The target is NmrA-like family domain-containing protein 1 from Rotaria socialis, or possibly one domain of it: MKPVIVVVGATDQQGGSVINALINSNKWTVRGLSRNISSEGSQKLIANGVQIISCNIDCFDECVEAFKDAYGVFAMTNYWECGMTKEYEQGMNMVNAAKQQGVRHFIWSSLPDTKAISTVV

The starting design is a 64-residue minibinder: QNLPFLVTLITRYKKGDPEEEEYARTMNELMRRRAEEKLGMVVLKAEEIPGEDDVTLITVLRER

Predicted starting complex, target first:
């Protein structure tokens, strides 16, 4: 079984680009997170064979559950949607959950563009 | 096995945009500092990678 990478923000443009890069590398099982699994974006990813699960990243316990058995997490946050304080709190919430679940690599990105994420992965 | 936890912090700013640069550097530093202070991590490397139109700031930390 390929190691699991969780992608936060799976249904937005940035998350979609990360997922495509991970799939094309053929090294990873991708677990995408969405606040609304019924959305068109979530359903499109499911149709392409991506596991999508529901998660509210403001909720620590949901993050812990979502990161279970994951090797890595790509966590993308958006300043323009929530501001610096909220973005920082979401990032810290997720890094704490990742550490608790034994995730080996947590990648936090505050990027409007996915190019730099591809070079890290 | 007790393998180290790794954190990679990525922020980016458009060249010639001081507001984006200040935000990118500030957020990268806040997250780095919190990881060091609250999680006991140490910086493994920090890089600035210039692209065509932007600069990417990457900080890698590992568990002590």
């Amino acid at each position: 079984m390929k190691p699991v990478i969780v992608v936060v923000g799976a249904t937005d443009q940035q998350g979609g680009s990360v997922i495509n890069a991970l799939i094309n590398s053929n090294k990873w099982t991708v677990r995408g997170l969405s606040r609304n699994i019924s959305s068109e974006g979530s359903q499109k990813l499911i149709a392409n064979g991506v596991q999508i699960i529901s998660c509210n990243i403001d909720c620590f316990d949901e993050c812990v559950e979502a990161f279970k058995d994951a090797y890595g997490v790509f966590a993308m946050t958006n300043y323009w949607e929530c501001g610096m304080t909220k973005e920082y709190e979401q990032g810290m919430n997720m890094v704490n959950a990742a550490k608790q679940q034994g995730v080996r690599h947590f990648i936090w990105s505050s990027l409007p563009d996915t190019k730099a994420i591809s070079t890290v992965v | 096995q007790n393998l180290p936890f790794l954190v990679t912090l990525i922020t980016r700013y458009k060249k010639g945009d001081p507001e984006e640069e200040e935000y990118a550097r500030t957020m990268n530093e806040l997250m780095r500092r919190r990881a060091e202070e609250k999680l006991g991590m140490v910086v493994l490397k920090a890089e600035e990678i210039p692209g065509e139109d932007d600069v990417t700031l990457i900080t890698v930390l590992r568990e002590r």

The site combines a target strand, His105 to Ser110, with a helical surface carrying Met84, Glu87, Tyr88, Met92 and Val95. The binder's first strand pairs with the target strand through backbone hydrogen bonds, while its helix lies against the helical surface. All structures and binding effects here are predictions rather than measurements, and they may be mistaken.

Each variant mutates the best design so far, and its mutations carry forward only if it takes over that place.

What does Thr26Ile/Arg34Asp/Leu39Lys do to the starting design?

Result: Predicted affinity is about the same. Asp34 loses arginine's hydrogen bond and packing with target Tyr88, while Lys39 adds a hydrogen bond to target Asn96. Position 26 still touches target Met84. The loss and gain may offset each other.

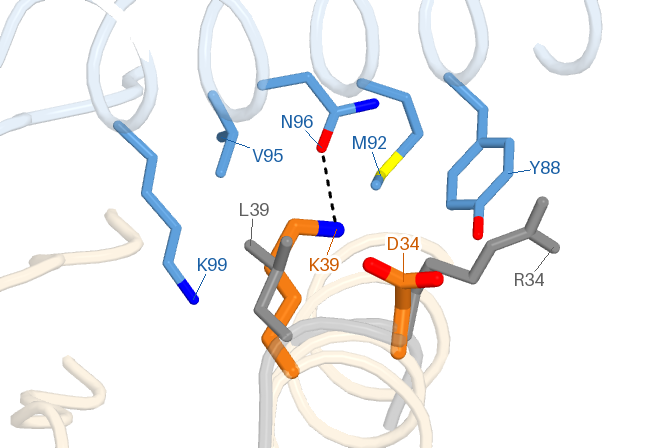
Leu39Lys and Arg34Asp near target Tyr88, Met92 and Asn96, with old side chains gray, new ones orange and target residues blue. Only one of the repeated predictions is pictured each time, with dashes for its possible hydrogen bonds; the text counts only contacts that most of the models share.

How does Phe5Met/Glu22Ala fare?

Result: Predicted affinity holds steady. Met5 keeps target Ala98, Lys99 and Val103 but gives up Val95 and Phe106, and binder Leu39 and Glu63 pick up packing contacts. Position 22 has no lasting contact either way. The ring at position 5 seems dispensable.

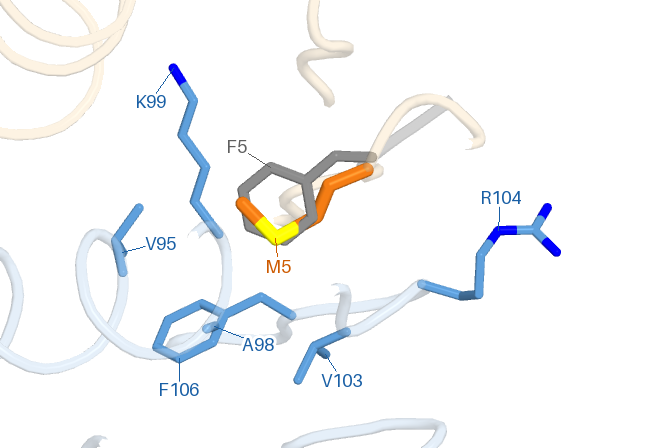
Phe5Met beside target Ala98, Lys99, Val103 and Phe106.

What about Phe5Glu/Arg34Asp?

Result: Predicted affinity falls. Glu5 leaves the largely nonpolar patch that phenylalanine covers and rests against target Arg104. Asp34 keeps its contacts with target Tyr88 and Met92 this time, so the charge at position 5 is the likelier cause, though it is not tested alone.

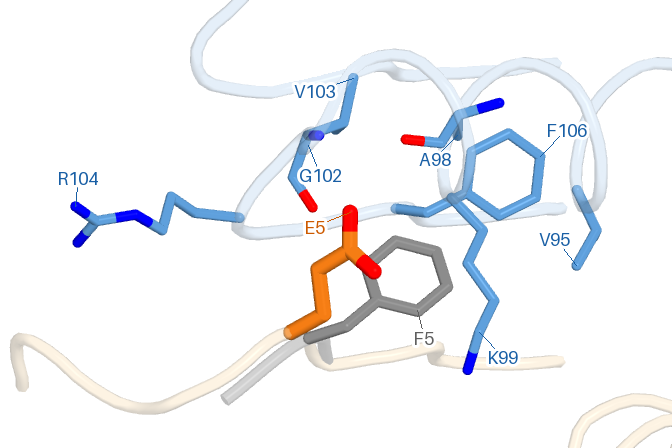
Phe5Glu with target Val95, Val103, Arg104 and Phe106.

What happens with Arg12Glu/Met27Leu?

Result: Little change in affinity is expected. Leu27 keeps target Glu87 and Tyr88 but lacks methionine's reach to Met84 and Trp108, and position 12 shifts from target Pro112 to Leu111. New contacts from binder Glu20 and Tyr23 may compensate.

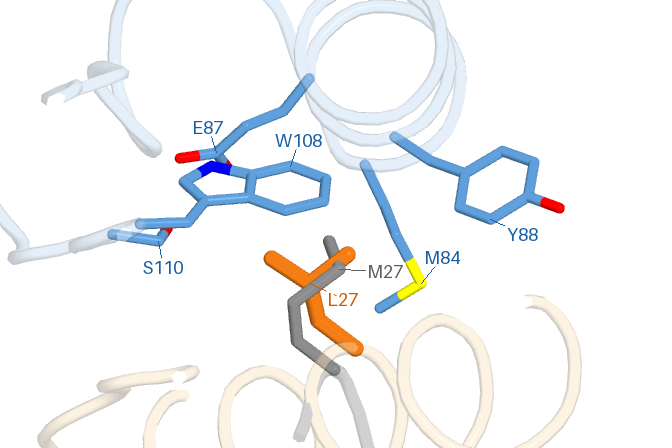
Met27Leu among target Met84, Glu87, Tyr88 and Trp108.

How does the design respond to Ile10Ala/Tyr23Arg?

Result: Predicted affinity stays level. Ala10 preserves the hydrogen bonds to target Trp108 and Ser110, which come from the backbone. Arg23 loses tyrosine's packing on target Met84 and its hydrogen bond to Glu87, and only grazes Tyr79. The contacts do not explain why this costs so little.

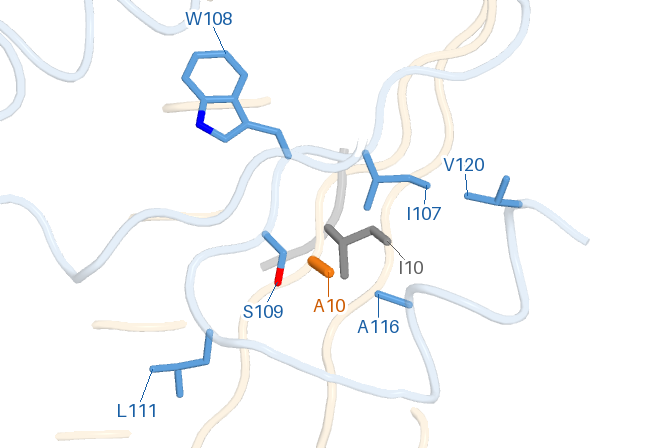
Ile10Ala beside target Ile107, Trp108 and Ser109.

What does Leu6Val do alone?

Result: Predicted affinity rises, making this the best design so far. Both residues pack against target His105 and form backbone hydrogen bonds with Arg104 and Phe106. Valine branches at its beta carbon, a shape that favors strands, so it may steady the pairing without adding contacts.

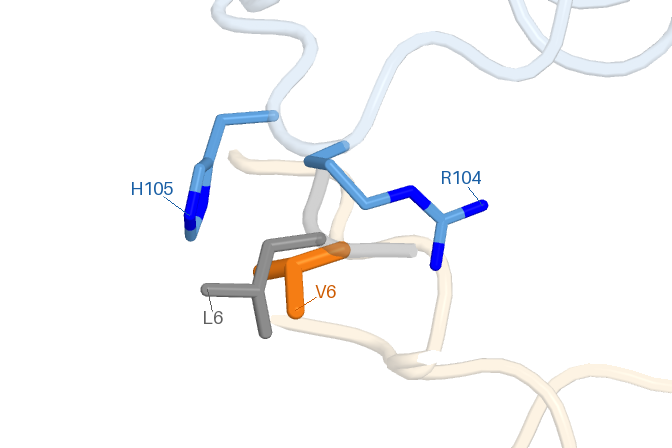
Leu6Val next to target Arg104 and His105.

Where does Leu3Glu/Leu9Ile/Tyr23Phe lead?

Result: These mutations are expected to reduce affinity. Without a hydroxyl, Phe23 cannot hydrogen bond to target Glu87, and it also loses Tyr79. Glu3 only brushes target Arg104, where leucine packs. Ile9 keeps target Trp108, but binder Thr11 loses it. Any of these losses could contribute.

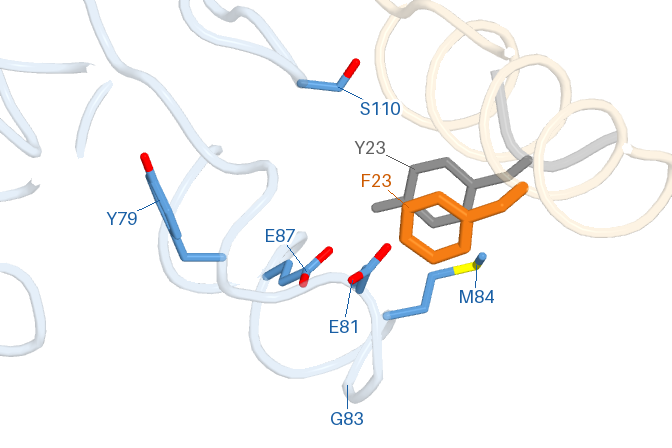
Tyr23Phe with target Tyr79, Met84 and Glu87.

What comes of Phe5Met/Val6Ile/Ala35Thr?

Result: The combination is expected to enhance affinity and becomes the best design so far. Ile6 retains valine's contacts and beta branching, Met5 covers less of the target than phenylalanine, and Thr35 makes no consistent contact in this model. The contacts leave the gain unexplained, and no single mutation can claim it.

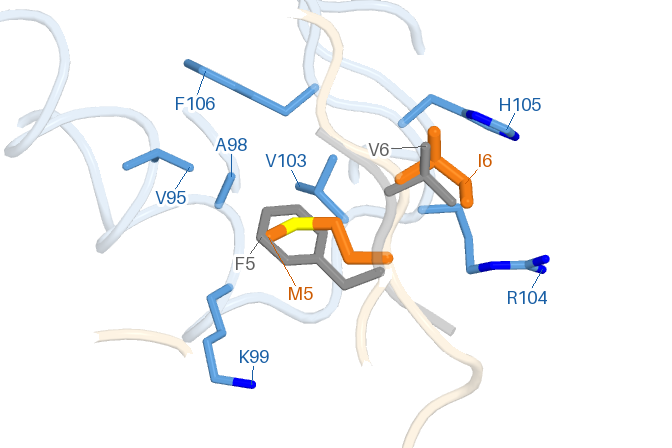
Phe5Met and Val6Ile near target Lys99, Val103 and His105.

How does Met5Phe/Arg12Gln/Leu30Met compare?

Result: Predicted affinity hardly moves. Phe5 adds target Val95, Arg104 and Phe106, Gln12 loosens the contact with target Leu111, and Met30 sits on target Tyr88 as leucine does. Wider contact at position 5 again brings no evident advantage.

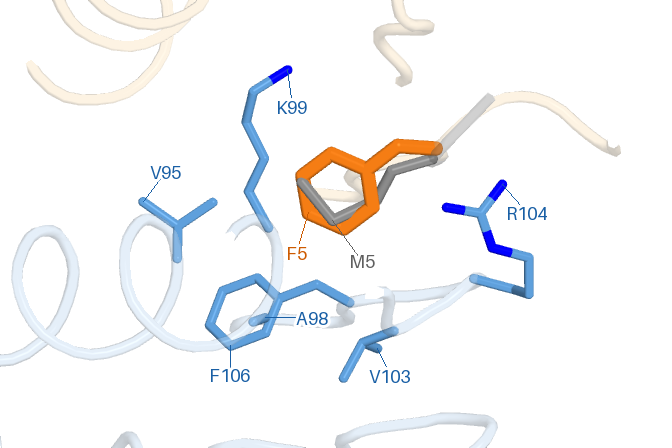
Met5Phe beside target Val95, Arg104 and Phe106.

What is the effect of Leu3Pro/Arg34Tyr?

Result: Predicted affinity rises, and both mutations join the best design so far. Tyr34 keeps arginine's packing on target Tyr88 and Met92, extends to Val95 and Asn96, and hydrogen bonds to Asn96 instead of Tyr88. Pro3 stays against target Arg104, while binder Met31 and Leu39 shed some packing. A broad ring with a polar tip plausibly suits this helix face, although proline may also help by stiffening the binder's loop.

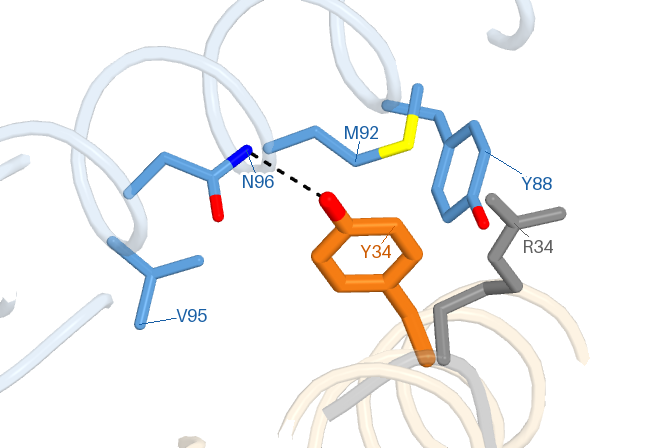
Arg34Tyr with target Tyr88, Met92, Val95 and Asn96.

What follows from Arg12Ile/Leu30Met/Tyr34Glu?

Result: Affinity is predicted to fall. Glu34 hydrogen bonds to target Tyr88 but no longer reaches Val95 or Asn96. Positions 12 and 30 keep their partners, which points toward the lost ring.

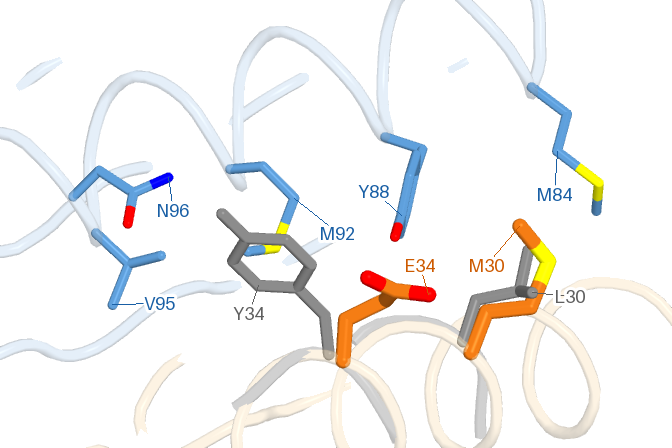
Tyr34Glu and Leu30Met near target Tyr88, Val95 and Asn96.

And Met5Phe/Arg12Gln/Tyr34Glu?

Result: Predicted affinity falls sharply. Glu34 again gives up target Val95 and Asn96. Yet Phe5 touches more of the target, Gln12 stays on target Leu111, and binder Pro3 and Met31 gain contacts, so the size of the drop is unexplained.

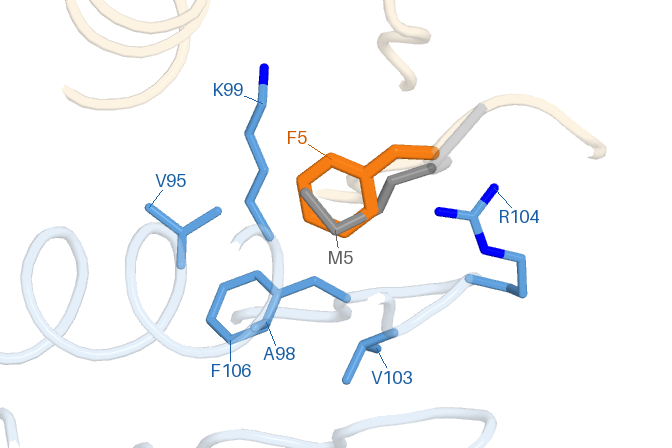
Met5Phe among target Val95, Lys99, Val103 and Phe106.

How does the pair Leu30Met/Tyr34Glu do?

Result: It is expected to reduce affinity. Met30 remains on target Tyr88, while Glu34 shows the same retreat from target Val95 and Asn96. Elsewhere, binder Met5 trades target Val103 for Phe106, and binder Met31 gains target Met92.

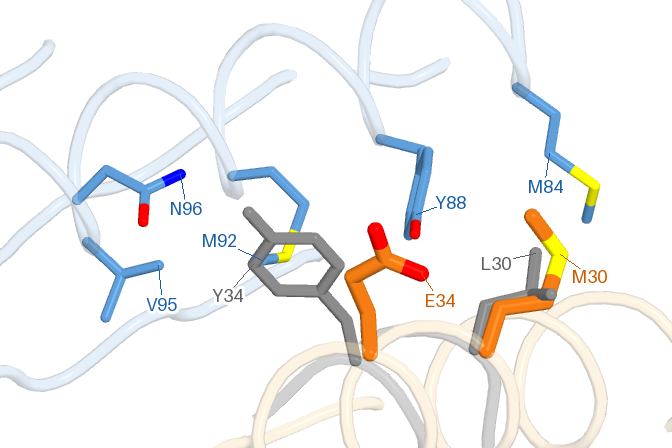
Tyr34Glu and Leu30Met beside target Met84, Tyr88 and Met92.

What does Leu30Met do by itself?

Result: Predicted affinity is essentially unchanged. Either nonpolar side chain packs against target Tyr88. This implicates Tyr34Glu in the previous variant's decline.

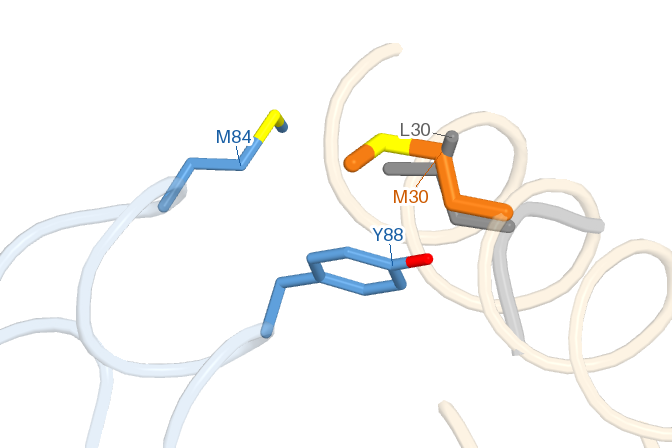
Leu30Met with target Met84 and Tyr88.

What about Thr8Val/Thr11Ala?

Result: Predicted affinity falls. Val8 preserves the backbone hydrogen bonds and the packing on target Ile107, but Ala11 loses target Trp108. That lost packing, or alanine's weaker preference for strands, is a plausible cause, though the two mutations are not separated.

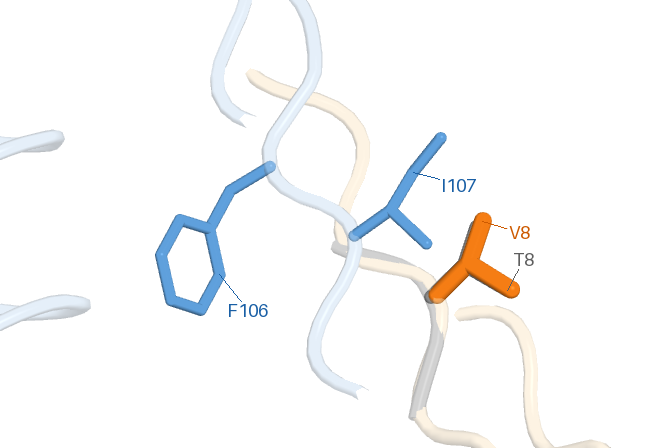
Thr8Val next to target Phe106 and Ile107.

How does Arg12Ile/Glu20Gln turn out?

Result: No real shift in affinity is predicted. Ile12 slips off target Leu111, and position 20 only skims target Pro112 before and after. This edge of the interface appears tolerant.

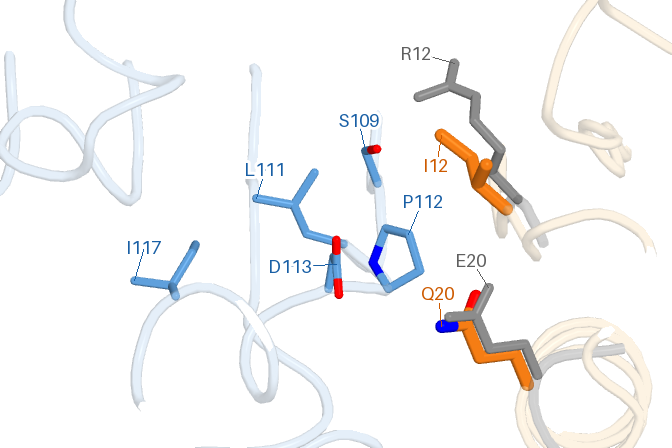
Arg12Ile and Glu20Gln near target Leu111, Pro112 and Asp113.

What happens with Arg12Ile/Asn28Leu/Tyr34Glu?

Result: This variant is expected to reduce affinity. Ile12 keeps target Leu111 here, and position 28 has no stable contact either way. Glu34 once more loses target Val95 and Asn96, the likeliest explanation.

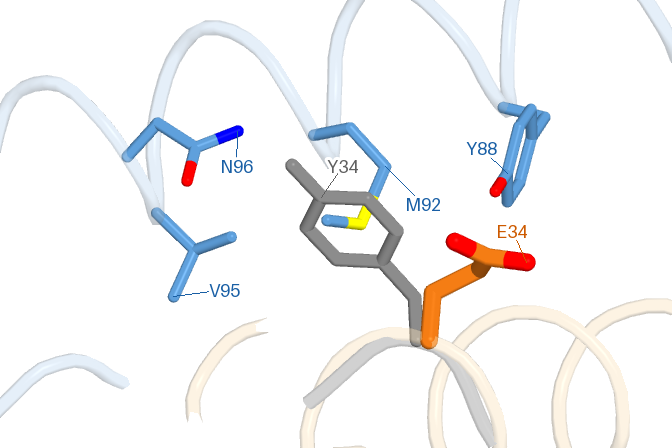
Tyr34Glu among target Tyr88, Met92, Val95 and Asn96.

What is the effect of Glu19Gly?

Result: Predicted affinity stays much as it is. Neither residue makes lasting contact with the target. Glycine can destabilize a helix, but no such cost is apparent here.

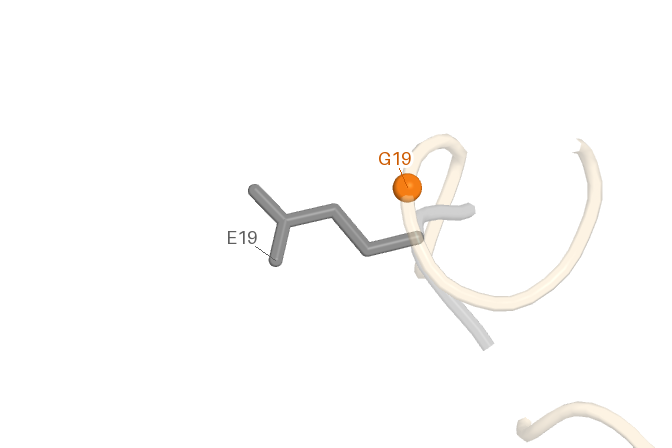
Glu19Gly, with no target residue close enough to be drawn.

How does Leu30Met/Glu52Pro fare?

Result: Predicted affinity is about level. Met30 again rests on target Tyr88, and position 52 lies in a binder loop that does not engage the target with either residue.

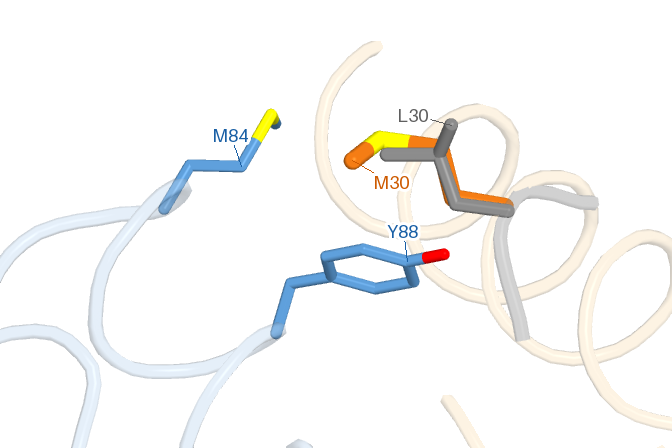
Leu30Met beside target Met84 and Tyr88.

The best design overall carries Leu3Pro/Phe5Met/Leu6Ile/Arg34Tyr/Ala35Thr relative to the start. Its predicted affinity is far higher, and its interface is modelled with confidence.

Its sequence is: QNPPMIVTLITRYKKGDPEEEEYARTMNELMRRYTEEKLGMVVLKAEEIPGEDDVTLITVLRER

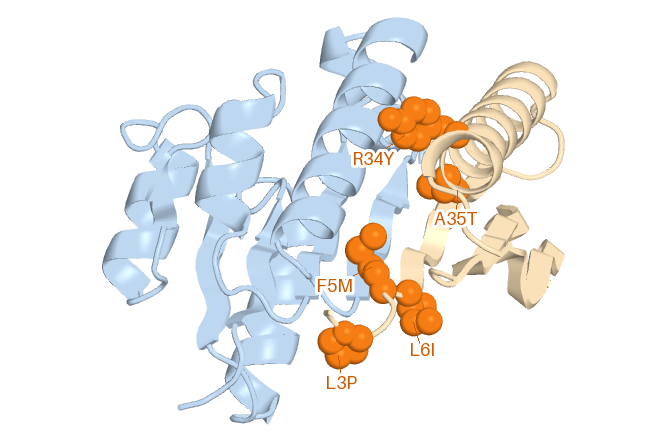
The final complex, with the target pale blue, the binder pale orange and side chains that differ from the start as orange spheres.

For this target, the predictions favor a binder strand whose positions 6, 8 and 10 make backbone hydrogen bonds along target Arg104 to Ser110. Position 6 does best with a beta-branched residue, valine or isoleucine. Binder Val7 covers target Phe106, while binder Leu9 and Thr11 cover target Trp108. Just before the strand, position 5 suits a nonpolar side chain, methionine or phenylalanine, against target Ala98, Lys99 and Val103.

On the binder helix, they favor tyrosine at position 34, spanning target Tyr88, Met92 and Val95 and hydrogen bonding to Asn96. Nonpolar residues at binder positions 27, 30 and 31 surround target Tyr88, with leucine or methionine acceptable at 27 and 30. In the final model, binder Thr35 and Leu39 also meet target Val95. Binder positions 12, 19, 20, 22 and 52 appear to leave room for change.

The predictions argue most clearly against replacing binder Tyr34 with glutamate. On evidence from combined mutations only, they also discourage glutamate at position 5, Thr8Val/Thr11Ala and Leu3Glu/Leu9Ile/Tyr23Phe.